# Variants of a minibinder against succinate dehydrogenase assembly factor 2

The target is mitochondrial succinate dehydrogenase assembly factor 2 from *Schizosaccharomyces pombe*.

Target sequence: EHTKGDLKRVNRSYETRDAMLARLKYQSRKRGILETDLLLSNFAKDQIDKYPVSLLREYDQLLDEPDWDILYWCSGEREAPEKWKSSQVFKELSKYCRSQRNHTLRMPELF

Starting binder sequence: QLMYSKKESLKILEDLLENIEEAGDKEAERNLKKVIRAIKKIPDDGSEKNREKYEDLFYAILFNQAYPKPDGSSPFKYLQ

Modelled complex:
Amino acid sequence: EHTKGDLKRVNRSYETRDAMLARLKYQSRKRGILETDLLLSNFAKDQIDKYPVSLLREYDQLLDEPDWDILYWCSGEREAPEKWKSSQVFKELSKYCRSQRNHTLRMPELF
Amino acid sequence: QLMYSKKESLKILEDLLENIEEAGDKEAERNLKKVIRAIKKIPDDGSEKNREKYEDLFYAILFNQAYPKPDGSSPFKYLQ
Repeated sequence: EHTKGDLKRVNRSYETRDAMLARLKYQSRKRGILETDLLLSNFAKDQIDKYPVSLLREYDQLLDEPDWDILYWCSGEREAPEKWKSSQVFKELSKYCRSQRNHTLRMPELF
Repeated sequence: QLMYSKKESLKILEDLLENIEEAGDKEAERNLKKVIRAIKKIPDDGSEKNREKYEDLFYAILFNQAYPKPDGSSPFKYLQ
């Protein structure tokens, strides 16, 4: 019997940094809640191009979380789990989220 | 650049192919080579139609290297 996560997992053992980056930018645009789509697509456009693989892997894990959990944690409306409070990627996303709260975000052009 | 050009997409896939060849995964190697050849055949003429074709192939292989789409269809629809 397959484990609970089999349908969500793909073989990424060969994935290079550049392939991961391309995938994560695409995934940041394909969420399901408009507010999360806007936050994450603009964050990805602005911030992740220069991340080392270790931070890209953290971002990949963060993207597995439910959209509105990400929003509530990043806005500070709910306390993030300890895992994310100590994460550099989450700290940077939270900073980005708060810096953008007084501006209307738009979906960026393709990247 | 906000999107990956045909040239950039091929470079990313050829680097992936090198890793797959080192690992000896013949099925993944065959699938990725097929996608690379298909992308090379799509004209790089600036049209939205051709851009969508190679982007679809590029992201299909990035997301679904070892698995079919959730609906059971091949991620390589332009190769069927």

All structures and binding outcomes here are computed predictions, not laboratory measurements.

## Variant 1: Ile2, Met12, Met19

The binder receives isoleucine in place of loop residue Leu2, and methionine in place of both Ile12 and Asn19 in helix 1. Originally, Leu2 touches target Lys45, Ile12 rests against target Asp18 and Ala19, and Asn19 hydrogen-bonds to the backbone of target Tyr14.

Predicted binding is far weaker, and the starting design remains the running best. The complex cannot be modelled reliably, so contacts offer no explanation.

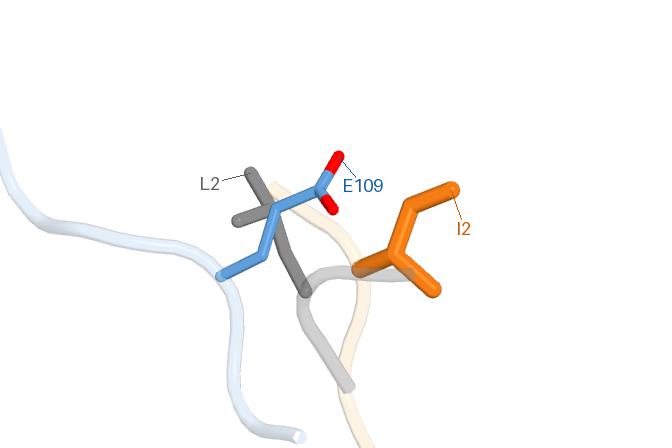
Isoleucine (orange) in place of Leu2 (gray), with target Glu109 (blue) and the old binder overlaid on the new pose. In every panel, a dashed line is a polar contact in that particular model; the text follows the consensus of the predictions, so the two can differ.

## Variant 2: Val4, Tyr16, Val65

This variant has valine in place of loop residues Tyr4 and Gln65, and tyrosine in place of Leu16 in helix 1. Tyr4 touches target Ala22, Leu16 meets target Tyr14 and Glu15, and Gln65 grazes target Asn11 and Tyr14.

It scores below the running best and is dropped. Tyr16 additionally reaches target Ala19, but Val4 loses contact, the binder shifts, and its Asp25 no longer lies against target Tyr14. Either the lost ring at 4 or the added bulk at 16 could be responsible.

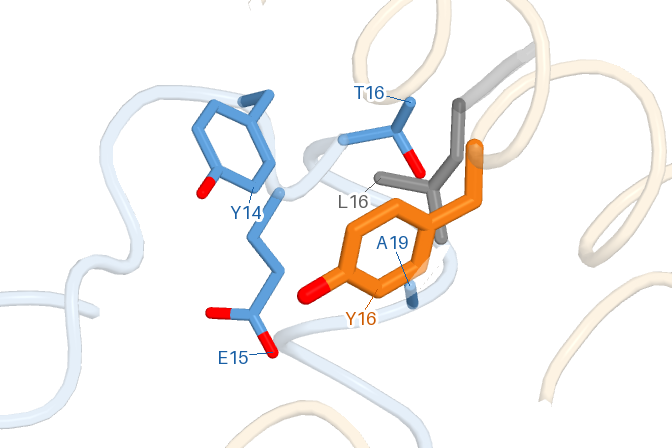
Tyrosine in place of Leu16, with target Tyr14, Glu15, Thr16 and Ala19.

## Variant 3: Val63

Helix 3 takes valine in place of Phe63, whose ring lies against Arg23, Tyr26 and Gln27 on a target helix.

The change is predicted to be beneficial, giving a new running best. Val63 still touches target Tyr26 and its backbone hydrogen-bonds to target Arg12, while binder Leu62 gains contact with target Ala22. The smaller side chain probably lets helix 3 settle more snugly.

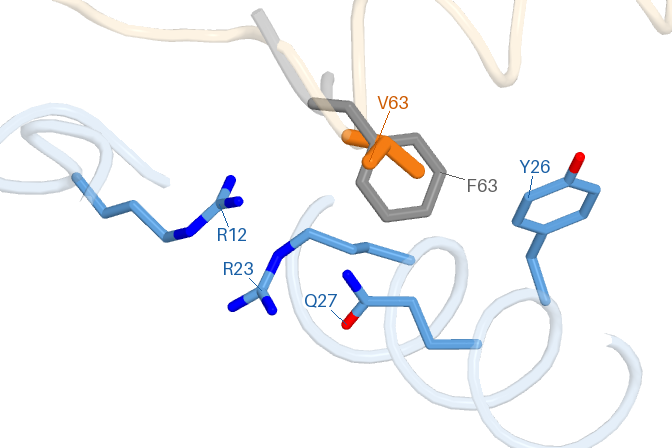
Valine in place of Phe63, with target Arg12, Arg23, Tyr26 and Gln27.

## Variant 4: Tyr3, Met16, Val19, Gln62

The changes are tyrosine in place of Met3, methionine in place of Leu16, valine in place of Asn19 and glutamine in place of Leu62. Met3 has no stable partner, Leu16 and Asn19 meet target Tyr14, and Leu62 covers target Ala19, Ala22 and Arg23.

The variant scores far below the running best and is discarded. In a shifted pose, Tyr3 reaches target Arg29, but Gln62 loses target Ala22, and Val63 loses target Arg12 and Tyr26. A polar amide may suit the alanine patch poorly, though this change is not tested alone.

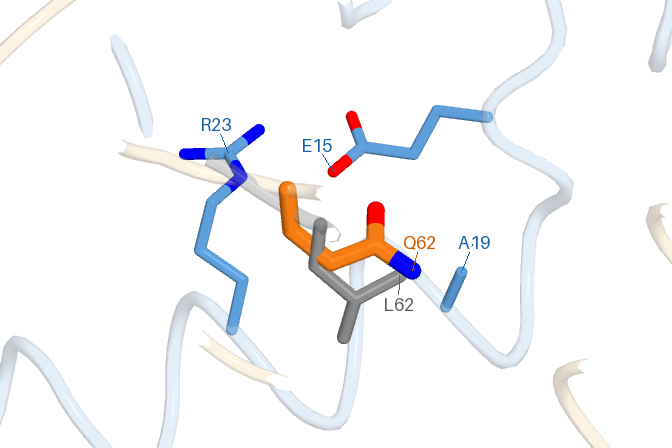
Glutamine in place of Leu62, with target Glu15, Ala19 and Arg23 and the old binder overlaid.

## Variant 5: Tyr3, Trp12, Ile23

Tyrosine in place of Met3 accompanies two changes in helix 1: tryptophan in place of Ile12 and isoleucine in place of Ala23. Ile12 touches target Asp18 and Ala19, and Ala23 touches target Tyr14.

The set is predicted to be strongly deleterious and is not kept. No reliable pose emerges, so crowding by the larger side chains is only a possibility.

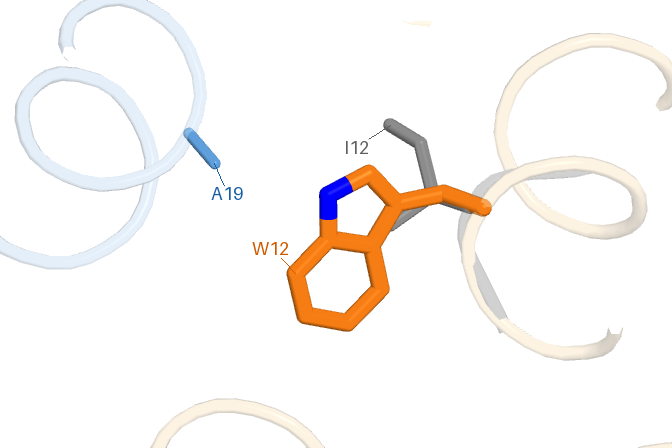
Tryptophan in place of Ile12, with target Ala19 and the old binder overlaid.

## Variant 6: Met4, His12, Phe20, Val58

Here the binder has methionine in place of Tyr4, histidine in place of Ile12, phenylalanine in place of Ile20 and valine in place of Phe58. Tyr4 and Phe58 share target Ala22, Ile12 meets target Asp18 and Ala19, and Ile20 meets target Tyr14.

Predicted binding is much weaker, and the running best stands. The binder cannot be placed with confidence; reshaping so many packing residues at once may spoil the fit.

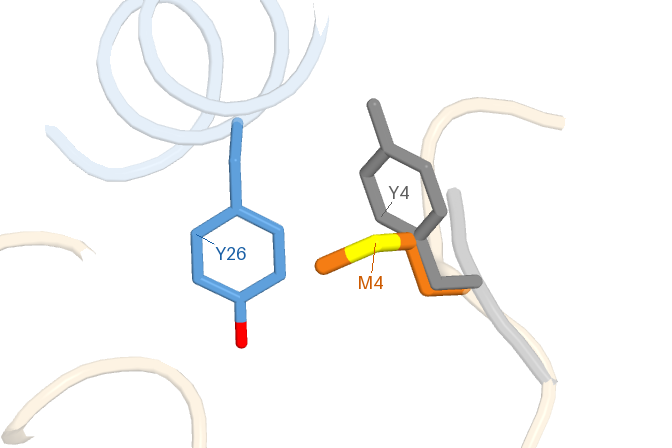
Methionine in place of Tyr4, with target Tyr26 and the old binder overlaid.

## Variant 7: Gln67

The loop after helix 3 takes glutamine in place of Tyr67, which has no stable target contact in the running best.

The change is predicted to be neutral and is not retained. Gln67 touches target Val10 and hydrogen-bonds to the backbone of target Asn11. Binder Asp25 stops resting against target Tyr14, perhaps offsetting these gains.

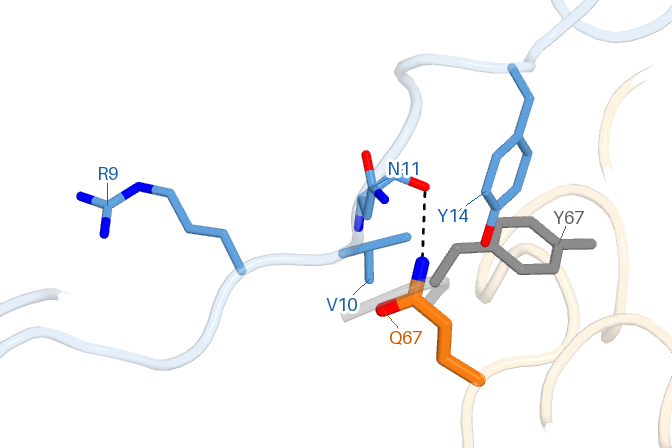
Glutamine in place of Tyr67, with target Arg9, Val10, Asn11 and Tyr14 and the old binder overlaid.

## Variant 8: Lys51, Ile63, Lys68

This variant has lysine in place of both Arg51 (helix 3) and Pro68 (loop), and isoleucine in place of Val63. Only Val63 engages the target, at Arg12 and Tyr26.

It scores about level with the running best, which stays. Ile63 preserves both interactions, suggesting room for a slightly larger branched side chain.

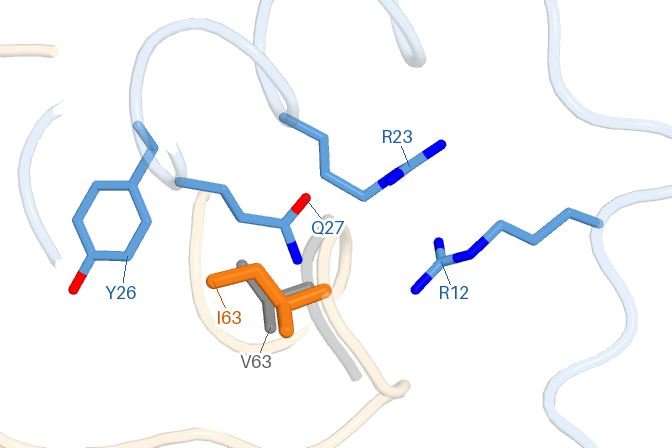
Isoleucine in place of Val63, with target Arg12, Arg23, Tyr26 and Gln27.

## Variant 9: Leu3, Met16, Ile63, Glu64

The changes are leucine in place of Met3, methionine in place of Leu16, isoleucine in place of Val63 and glutamate in place of Asn64. Met3 is unengaged, Leu16 touches target Tyr14 and Glu15, Val63 meets target Arg12 and Tyr26, and Asn64 grazes target Val10.

Predicted binding is essentially unchanged, and nothing carries forward. Leu3 reaches target Arg29, Met16 moves to target Ala19, and Ile63 exchanges target Tyr26 for Arg23 and Gln27. These may be trades of similar value.

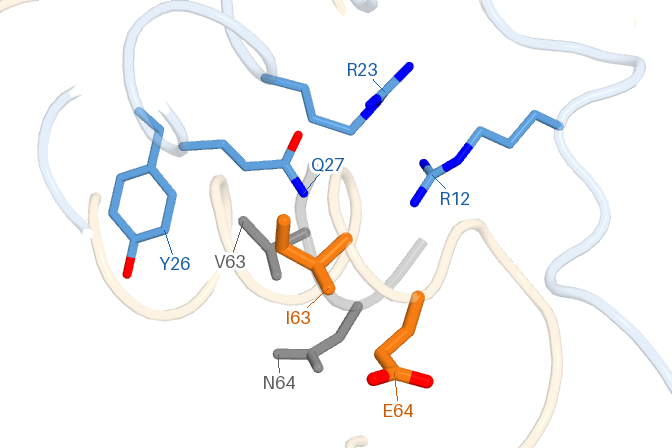
Isoleucine in place of Val63 and glutamate in place of Asn64, with target Arg12, Arg23, Tyr26 and Gln27.

## Variant 10: Val19

The sole change is valine in place of Asn19, which touches target Tyr14 and hydrogen-bonds to its backbone.

The predicted effect is neutral, so Asn19 stays. Val19 keeps the packing without the hydrogen bond, and binder Met3 gains target Lys25, Tyr26 and Arg29. The bond appears dispensable, and this change alone does not explain variant 4.

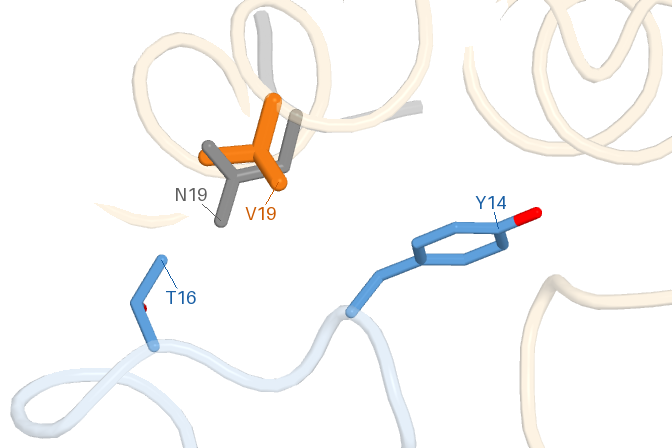
Valine in place of Asn19, with target Tyr14 and Thr16.

## Variant 11: Trp59, His65, Met66

Helix 3 takes tryptophan in place of Tyr59, and the following loop takes histidine in place of Gln65 and methionine in place of Ala66. Tyr59 rests on target Tyr26 and Ala66 on target Val10, while Gln65 skims target Val10 to Arg12.

Predicted binding is weaker, and the changes are dropped. Trp59 adds target Ala22, but the pose shifts and binder Leu62 loses target Ala19 and Ala22. The larger ring may displace the leucine from this patch.

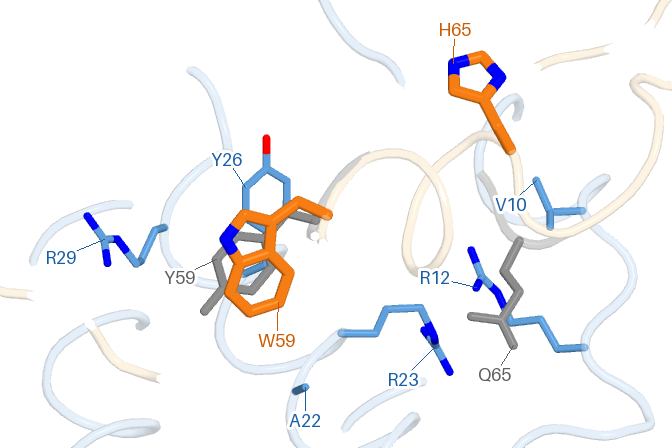
Tryptophan in place of Tyr59 and histidine in place of Gln65, with target Val10, Arg12, Ala22, Arg23, Tyr26 and Arg29.

## Variant 12: Ser2, Met16, Gly65

The binder receives serine in place of Leu2, methionine in place of Leu16 and glycine in place of Gln65. In the running best, Leu2 lacks a stable partner, Leu16 touches target Tyr14 and Glu15, and Gln65 skims target Val10 to Arg12.

This variant scores above the running best and replaces it. Met16 moves to target Ala19, while Ser2 and Gly65 make little or no contact. Met16 also appears in variants 4 and 9 without a gain, so a more flexible loop or a less hydrophobic terminus may contribute.

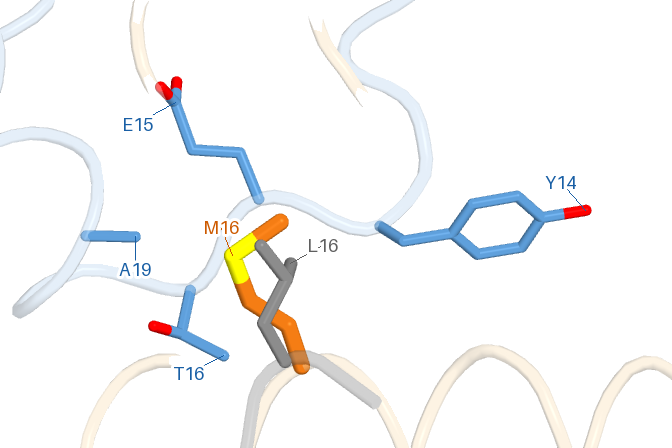
Methionine in place of Leu16, with target Tyr14, Glu15, Thr16 and Ala19.

## Variant 13: Glu15, His67, Gly74

Glutamate in place of Asp15 in helix 1 joins two loop changes: histidine in place of Tyr67 and glycine in place of Ser74. Asp15 grazes target Thr16, Ser74 is unengaged, and Tyr67 now touches target Asn11 and Tyr14, hydrogen-bonding to the latter.

Predicted binding is about the same, and the running best holds. His67 hydrogen-bonds to target Asn11 and still touches target Tyr14. Glu15 lies near target Asp18, where repulsion could cancel a small gain.

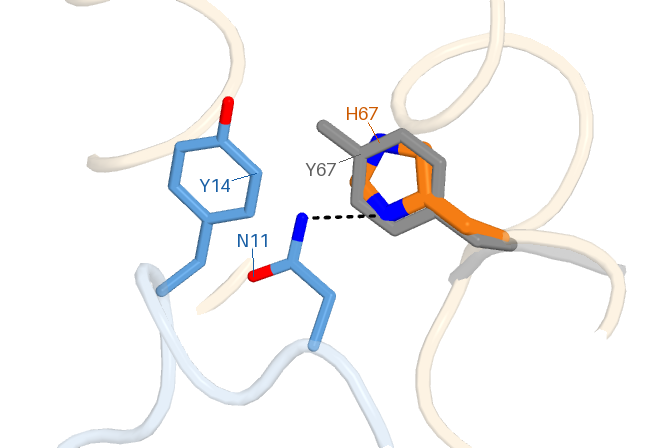
Histidine in place of Tyr67, with target Asn11 and Tyr14.

## Variant 14: Gln15, Arg59, Gln63

This variant has glutamine in place of both Asp15 and Val63, and arginine in place of Tyr59. Asp15 skims target Thr16, while Tyr59 and Val63 lie against target Tyr26.

The combination is predicted to be neutral and is set aside. Arg59 still meets target Tyr26, and hydrogen bonds link Gln15 to target Asp18 and Gln63 to target Gln27, while binder Asn19 loses its bond. Exposed hydrogen bonds compete with water, which may limit their value.

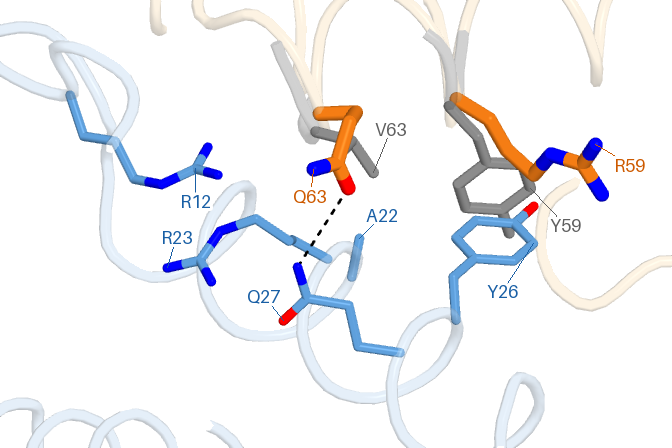
Glutamine in place of Val63 and arginine in place of Tyr59, with target Arg12, Ala22, Arg23, Tyr26 and Gln27.

## Variant 15: Pro15, Arg21, Lys30, Glu60

Helices 1 to 3 receive proline in place of Asp15, arginine in place of Glu21, lysine in place of Arg30 and glutamate in place of Ala60. Only Asp15 brushes the target, at Thr16.

The variant scores on a par with the running best and is not adopted. Pro15 still grazes target Thr16 and the others remain off the interface, which probably explains the tolerance, although proline often strains helices.

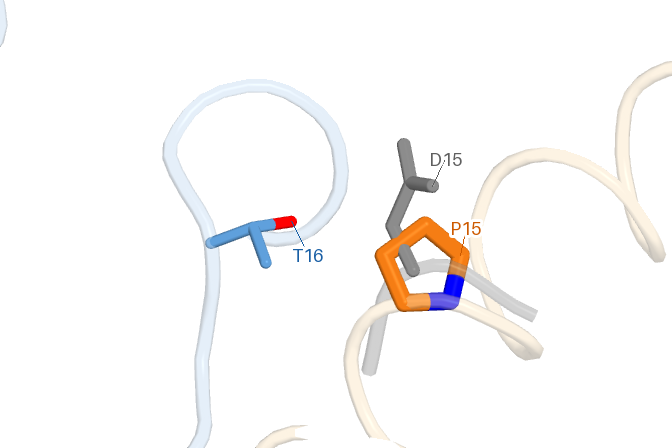
Proline in place of Asp15, with target Thr16.

## Variant 16: Glu49, His67, Gly74, Met76

The changes are glutamate in place of Lys49 (helix 3), histidine in place of Tyr67, glycine in place of Ser74 and methionine in place of Phe76 (helix 4). Only Tyr67 contacts the target, at Asn11 and Tyr14.

Predicted binding is slightly stronger, and all four changes are kept. His67 touches the same residues without tyrosine's hydrogen bond, and the others remain unengaged. The contacts do not explain the gain.

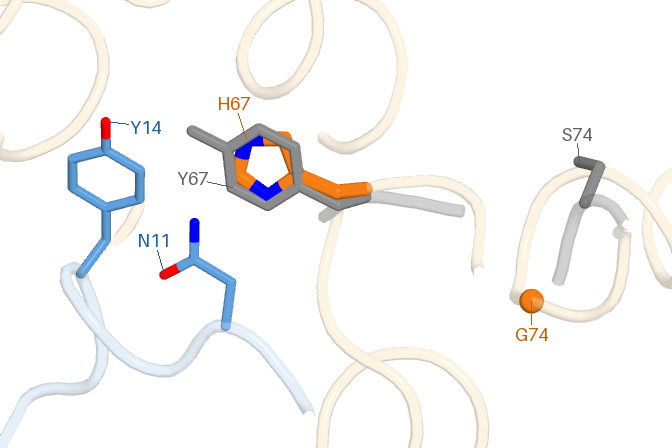
Histidine in place of Tyr67 and glycine in place of Ser74, with target Asn11 and Tyr14.

## The resulting design

Variant 16 is the overall best and also carries the changes of variants 3 and 12. Its interface is confidently modelled, and its predicted binding is far stronger than that of the start.

Final binder sequence: QSMYSKKESLKILEDMLENIEEAGDKEAERNLKKVIRAIKKIPDDGSEENREKYEDLFYAILVNGAHPKPDGSGPMKYLQ

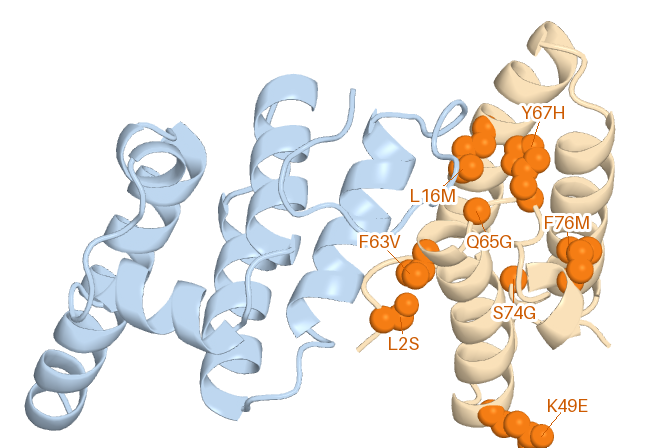
The final complex, with the target pale blue, the binder pale orange and side chains that differ from the start as orange spheres.

## What the predictions favor

The predictions favor nonpolar cover for target Ala19 and Ala22, supplied by binder Tyr4, Ile12, Met16, Phe58 and Leu62. Target Tyr14 is surrounded by binder Asn19, Ile20, Ala23 and His67, with a hydrogen bond from binder Asp25. Binder Tyr59 meets target Tyr26 and Arg29, and the backbone at binder positions 62 and 63 hydrogen-bonds to target Arg12.

The clearest preference is at binder position 63, where valine scores above phenylalanine; isoleucine and glutamine are tolerated in combinations. Extra peripheral hydrogen bonds bring no evident predicted benefit.

Changes to avoid in the binder include a polar residue at 62, tryptophan at 59, and replacement of Tyr4 or Ile12. Each appears only alongside other changes, but together they suggest preserving the fit over the target's two alanines.